Client: The target is a gammaproteobacterial disulfide isomerase/thiol-disulfide oxidase, possibly one domain of it: MWQKMEKASWILDGKKDAPVVLYVFADPFCPYCKQFWQQARPWVESGKVQLRTLLVGVIKPESPATAAAILAAKDPAKTWHDYEASAGKMKLEVPAFIPRRR

The starting nanobody is: QVQLVESGGGLVQAGGSLRLSCAASGFSISVWRMEWYRQAPGKEREGIALISPDGHGTRYADSVKGRFTISRDNAKNTVYLQMNSLKPEDTAVYYCNVLRSASPFLIIRYWGQGTQVTVSA

Co-folded model of the target and the binder:
Amino acid sequence: MWQKMEKASWILDGKKDAPVVLYVFADPFCPYCKQFWQQARPWVESGKVQLRTLLVGVIKPESPATAAAILAAKDPAKTWHDYEASAGKMKLEVPAFIPRRR
Amino acid sequence: QVQLVESGGGLVQAGGSLRLSCAASGFSISVWRMEWYRQAPGKEREGIALISPDGHGTRYADSVKGRFTISRDNAKNTVYLQMNSLKPEDTAVYYCNVLRSASPFLIIRYWGQGTQVTVSA
Repeated sequence: MWQKMEKASWILDGKKDAPVVLYVFADPFCPYCKQFWQQARPWVESGKVQLRTLLVGVIKPESPATAAAILAAKDPAKTWHDYEASAGKMKLEVPAFIPRRR
Repeated sequence: QVQLVESGGGLVQAGGSLRLSCAASGFSISVWRMEWYRQAPGKEREGIALISPDGHGTRYADSVKGRFTISRDNAKNTVYLQMNSLKPEDTAVYYCNVLRSASPFLIIRYWGQGTQVTVSA
């Protein structure tokens, strides 16, 4: 259904009118997701590809809290970008509770 | 290389008809749901019709129900939109697209470049 896909909480990365849109289900601790994110940079920056990242919390016990911290940030898209650009080394302020798993 | 190319748009008077085509290359449409969207000036893209791989499952937005018919010819790798009883509010760029699962964690939506439909009063 069109509405379900369009109403999902994703992190936007790229131009709105990119001809190719990738919906990526990513865990903050997934090494393949980080490699994919890095490999996508030329395509995203050229405007040919837009990423829509759906954060999931399945790889580590810390995954749900880390995903929630990114989504709760002032600018989730910038926070995710910086986290992936740091290969996950950036420190995140984890909320006292996890308001949402997505 | 996956590509979708829309054609058949143009200027038509209210009450008229147009048939749009979406020619696909670089993949077979036969196993994928195909969709039509449109974008009117100053508005976001809205989904207007979709069709299942076998052609038997169709759905339409309320704004076009009974006037538009989506169809597919898998042998020609092409999807169609028959638009009847056109209204000025149908004026938009019409896009076809396909949503493909590439892996359990990656879904890719490919858009065509669009074809302009203008309906004059």

Consultant: All structures and binding effects here are predictions, not measurements.

Client: Numbering sequentially along each chain, the first candidate changes the binder's Phe105 to Trp. This CDR3 residue makes a backbone hydrogen bond with the target's Phe25. What happens?

Consultant: Predicted binding is stronger, making this the baseline. Trp105 keeps that bond and adds packing against the target's Val24, Tyr32 and Phe36. Its larger ring probably covers more of this hydrophobic patch.

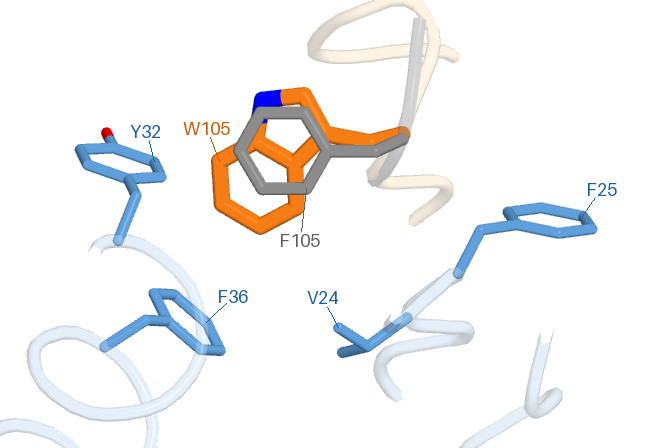
Phe105 to Trp beside the target's Val24, Phe25, Tyr32 and Phe36, with the old side chain gray, the new orange and target residues blue. Throughout, dashed lines are the polar contacts of just the one model drawn; the text follows the consensus of the predictions, so the two can differ.

Client: What about Ile107 to Pro in CDR3? The isoleucine lies against the target's Tyr23, and their backbones hydrogen-bond.

Consultant: Computed binding goes down sharply, and no reliable complex emerges. Proline lacks a backbone NH, so it likely disrupts pairing with the target's strand.

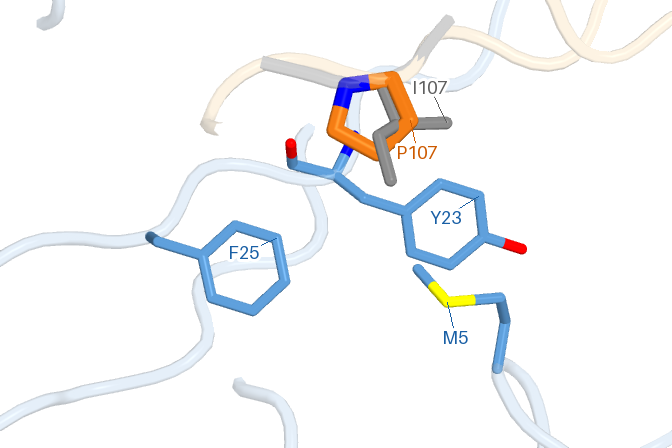
Ile107 to Pro, overlaid on the earlier pose, with the target's Met5, Tyr23 and Phe25.

Client: And Ile48 to Val, at a framework position that only grazes the target's Trp2?

Consultant: Predicted binding is essentially unchanged, so Ile48 stays. Valine makes equally little contact.

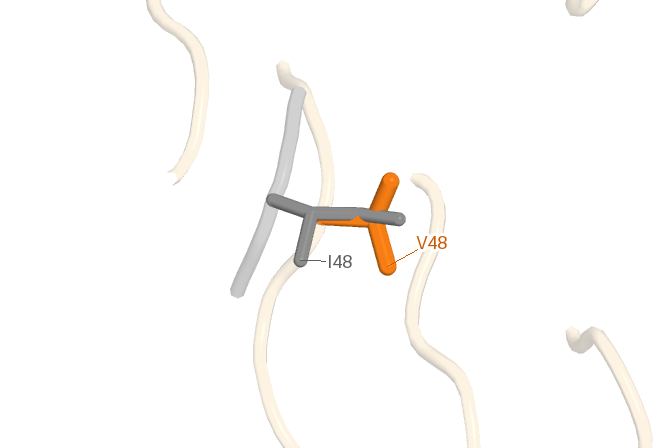
Ile48 to Val, with no target residue close enough to draw.

Client: Take Glu46 to Thr with Leu50 to Asn. Framework Glu46 has no consistent target contact, while Leu50 in CDR2 rests on the target's Trp2.

Consultant: The pair is predicted to improve binding, and both carry forward. Thr46 has no lasting contact either, and Asn50 only brushes Trp2. The contacts don't explain the gain, and neither substitution can be credited alone.

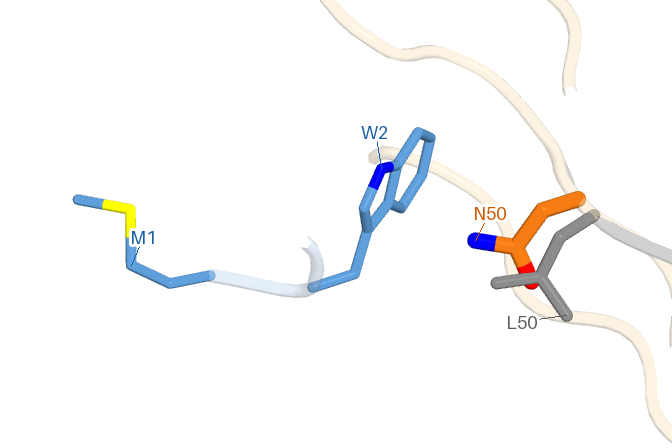
Leu50 to Asn near the target's Met1 and Trp2.

Client: How does Ile48 to Val fare alongside Ala49 to Ile? Both framework residues hardly reach the target's Trp2.

Consultant: Computed binding goes up, and both join the baseline. Their own contact stays marginal, but new hydrogen bonds link the binder's Glu35 to the target's Trp2, and the binder's Gly47 backbone to the target's Gln3. The pair may act indirectly by repositioning neighbouring framework residues.

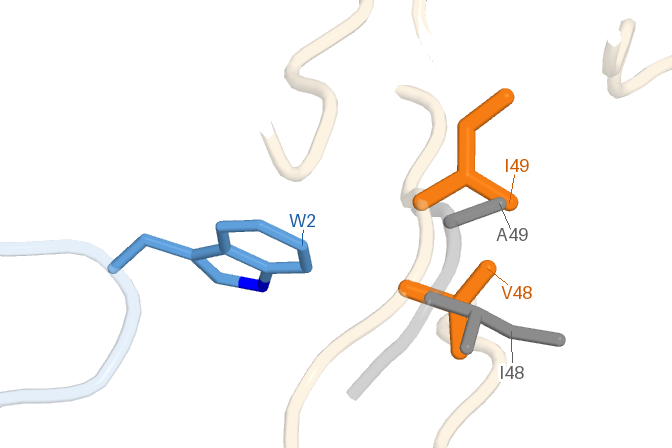
Ile48 to Val and Ala49 to Ile, with the target's Trp2.

Client: Consider Thr46 to Arg with Arg109 to Tyr. Thr46 now skims the target's Gln3. Arg109, in CDR3, has a salt bridge to the target's Glu6 and a backbone bond to its Val21.

Consultant: That brings a large predicted loss, without a dependable bound structure. Tyrosine cannot supply the salt bridge, a plausible cause, though Arg46 may contribute.

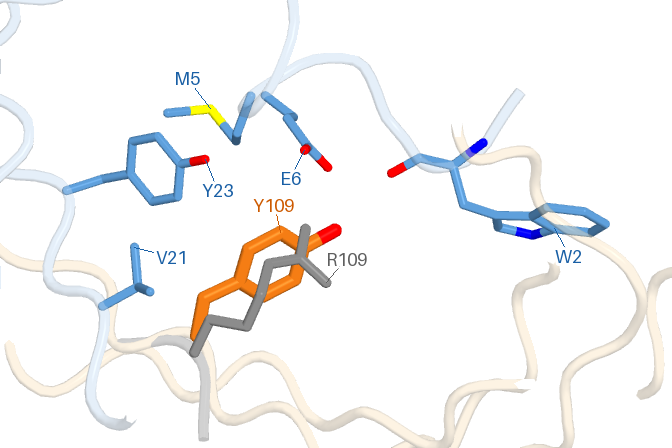
Arg109 to Tyr among the target's Trp2, Met5, Glu6, Val21 and Tyr23.

Client: What of Ile108 to Leu, where CDR3 presses against the target's Leu22?

Consultant: Predicted binding is much weaker, and the binder's placement becomes uncertain. The side chains are the same size, so shape may matter: isoleucine branches next to the backbone, which favors an extended strand.

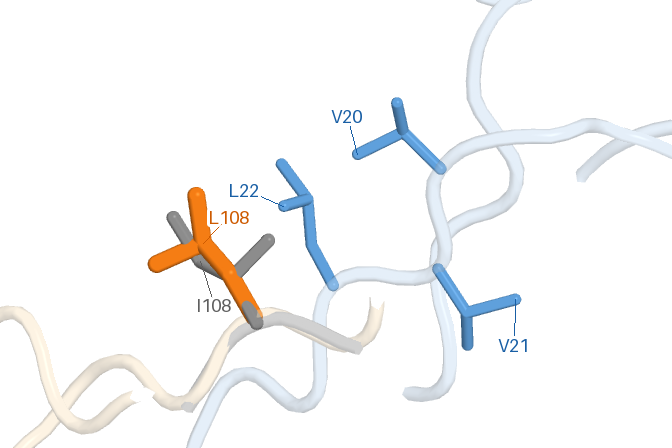
Ile108 to Leu by the target's Val20, Val21 and Leu22.

Client: Suppose CDR3 takes Pro104 to Phe and Trp105 to Ile. Pro104 lightly touches the target's Phe25. Trp105 bonds to that residue's backbone and sits against the target's Val24 and Phe36.

Consultant: Together they are predicted to impair binding severely, leaving no trustworthy arrangement. Losing the broad ring or proline's restraint on the loop could each be responsible.

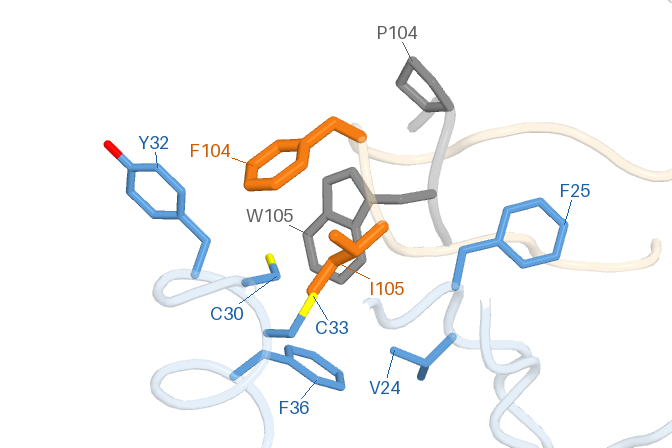
Pro104 to Phe and Trp105 to Ile near the target's Val24, Phe25, Tyr32 and Phe36.

Client: And Trp105 to Val alone, starting from those same contacts?

Consultant: Computed binding goes down steeply. Val105 keeps the backbone bond, but packs against the target's Phe25 instead of Val24 and Phe36. The binder's Gly47 also loses its bond to the target's Gln3. Valine seems too small to replace the ring.

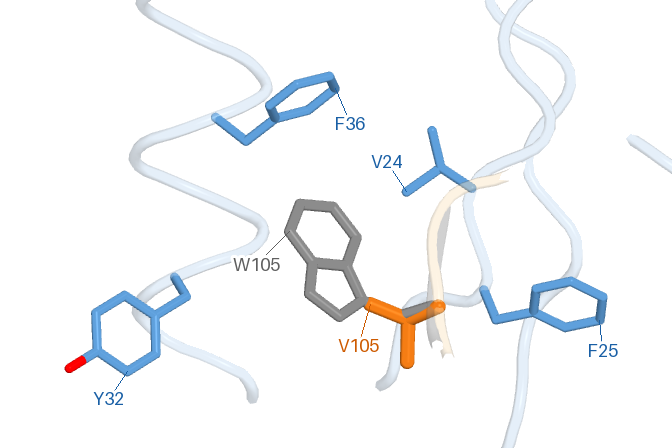
Trp105 to Val with the target's Val24, Phe25, Tyr32 and Phe36.

Client: What does Ile107 to Tyr do? The isoleucine currently contacts the target's Tyr23 and Phe25, with a backbone bond to Tyr23.

Consultant: It gives a predicted gain and enters the baseline. Tyr107 preserves those interactions and also reaches the target's Met5. A longer, aromatic side chain probably fills this surface better while leaving the strand pairing intact.

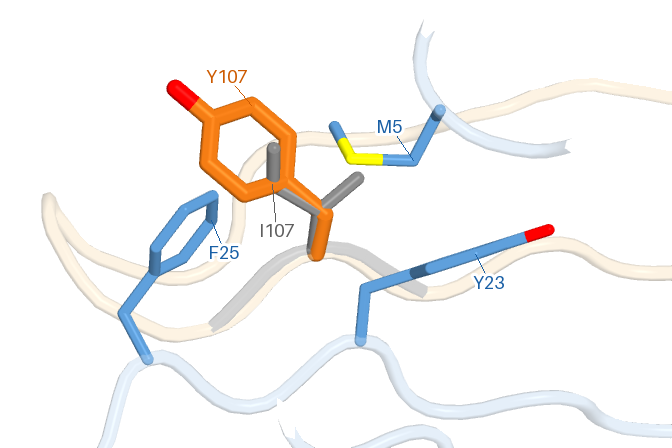
Ile107 to Tyr against the target's Met5, Tyr23 and Phe25.

Client: How about Arg109 to Lys? The arginine pairs with the target's Glu6 by charge and Val21 by backbone.

Consultant: Predicted binding is far weaker. Lys109 retains both interactions, although the bond from the binder's Gly47 to the target's Gln3 disappears. The local contacts don't account for this, but positive charge alone appears insufficient. Arginine's flat tip, with more hydrogen-bond donors, may matter.

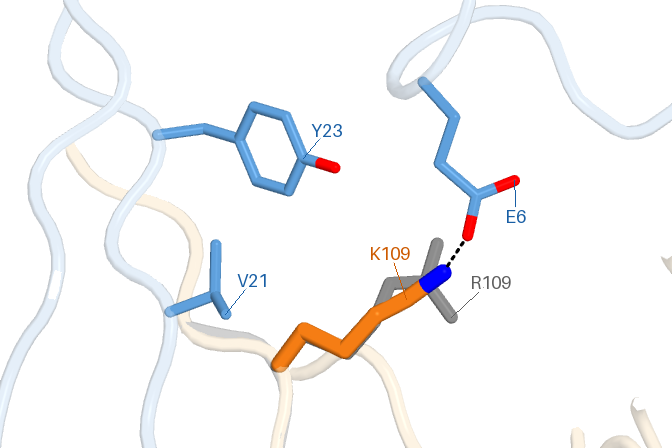
Arg109 to Lys beside the target's Glu6, Val21 and Tyr23.

Client: Now Gly47 to Ser with Leu99 to Val. Framework Gly47 bonds through its backbone to the target's Gln3, and Leu99 in CDR3 leans on the target's Tyr23.

Consultant: The predicted loss is large. Ser47 scarcely meets Gln3, and Val99 contacts the target's Trp2 instead of Tyr23. The binder's Asn50 and Arg59 lose packing on Trp2 as Tyr107 gains it, and the binder's Tyr110 replaces Trp111 against the target's Pro19. This suggests a shifted interface, which either substitution could cause.

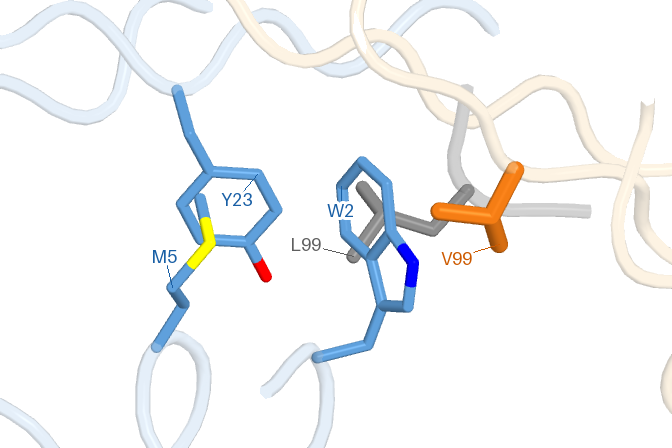
Leu99 to Val with the target's Trp2, Met5 and Tyr23.

Client: What follows from Ile49 to Ala, restoring the starting residue? Ile49 has only glancing contact with the target's Trp2.

Consultant: Computed binding goes down substantially. Alanine's contact is just as faint, but the bond between the binder's Gly47 and the target's Gln3 vanishes. Ile49 therefore seems to contribute indirectly, perhaps by bracing the framework.

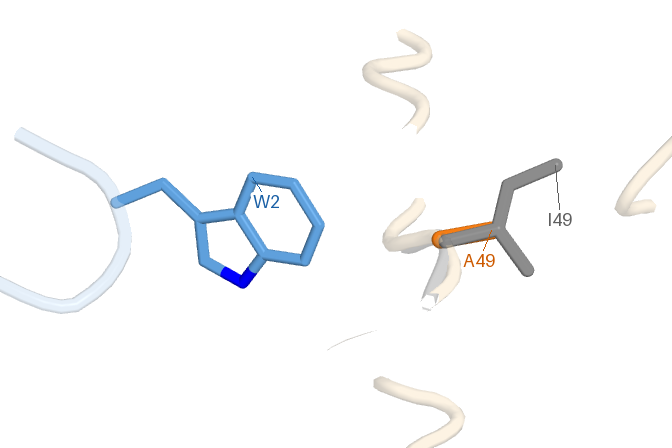
Ile49 to Ala near the target's Trp2.

Client: Take Trp105 to Arg and Tyr110 to Leu, both in CDR3. In this baseline, Trp105 has its backbone bond to the target's Phe25, and Tyr110 lies on the target's Val20.

Consultant: This candidate is predicted to impair binding greatly, with no convincing complex. A charge may suit the hydrophobic surroundings of position 105 poorly, but two aromatic rings go at once, so their effects can't be separated.

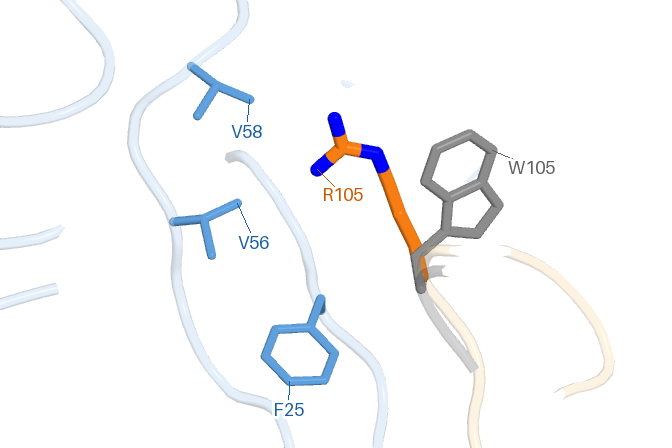
Trp105 to Arg with the target's Phe25, Val56 and Val58.

Client: And Val48 to Ile? The valine is barely in reach of the target's Trp2.

Consultant: Predicted binding is weaker, so Val48 stays. Isoleucine's contact is equally slight and offers no explanation. Since the two were interchangeable earlier, the preference may depend on neighbours changed since, such as the binder's Ile49.

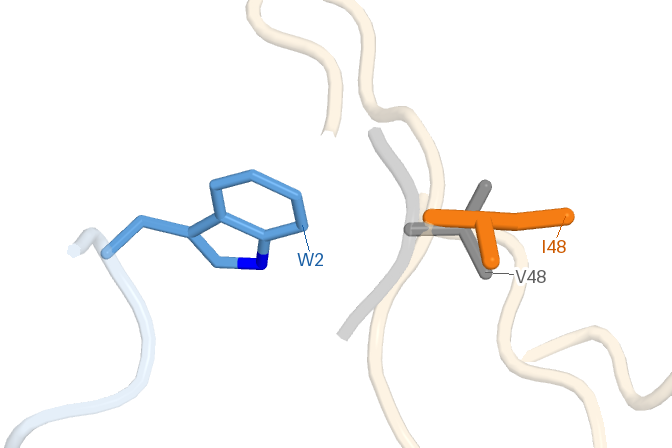
Val48 to Ile near the target's Trp2.

Client: What about Thr46 to Val with Leu106 to Ser? Thr46 grazes the target's Gln3, while Leu106 in CDR3 nestles against the target's Leu22 and Phe36.

Consultant: Computed binding goes down heavily, and no bound position is credible. Small, polar serine would likely leave that hydrophobic patch uncovered, though Val46 cannot be ruled out.

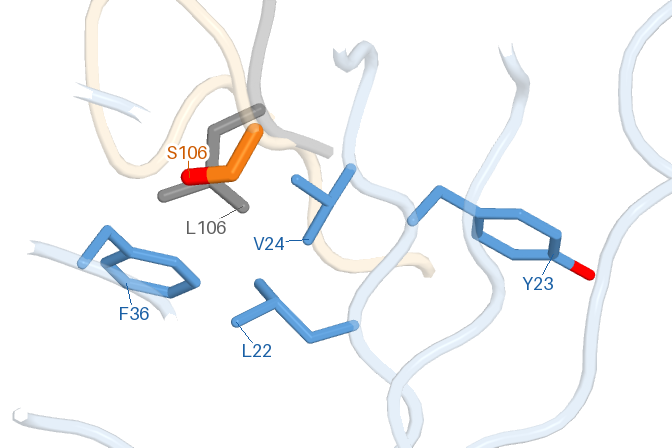
Leu106 to Ser by the target's Leu22, Tyr23, Val24 and Phe36.

Client: Which design is best overall?

Consultant: The baseline carrying Glu46 to Thr, Ile48 to Val, Ala49 to Ile, Leu50 to Asn, Phe105 to Trp and Ile107 to Tyr. Its predicted binding is much stronger than the starting nanobody's, and its interface is confidently modelled.

Its sequence is: QVQLVESGGGLVQAGGSLRLSCAASGFSISVWRMEWYRQAPGKERTGVINISPDGHGTRYADSVKGRFTISRDNAKNTVYLQMNSLKPEDTAVYYCNVLRSASPWLYIRYWGQGTQVTVSA

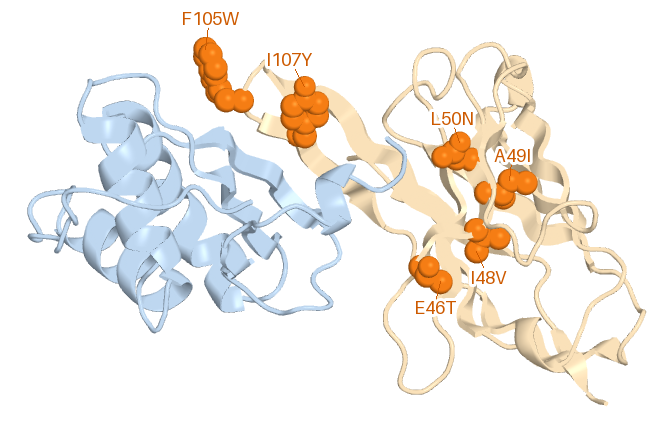
The final complex, with the target pale blue, the binder pale orange and substituted side chains as orange spheres.

Client: So what does this target want from a binder?

Consultant: The predictions favor an extended partner strand, with binder residues 105, 107, 109 and 111 making backbone bonds to the target's Phe25, Tyr23, Val21 and Pro19. They favor large aromatics at 105 and 107, isoleucine at 108 against the target's Leu22, and arginine at 109 for its Glu6. The binder's Leu99, Leu106 and Tyr110 add hydrophobic packing, though each was only changed in a pair.

A second patch holds the target's N-terminal end. The binder's Glu35, Tyr37 and Gly47 hydrogen-bond to the target's Trp2, Glu6 and Gln3 respectively, while the binder's Asn50 and Arg59 pack against Trp2. Val48 and Ile49 are favored here despite minimal contact.

The predictions argue against proline at 107, a small side chain at 105 or 49, and even the conservative swaps to leucine at 108 and lysine at 109.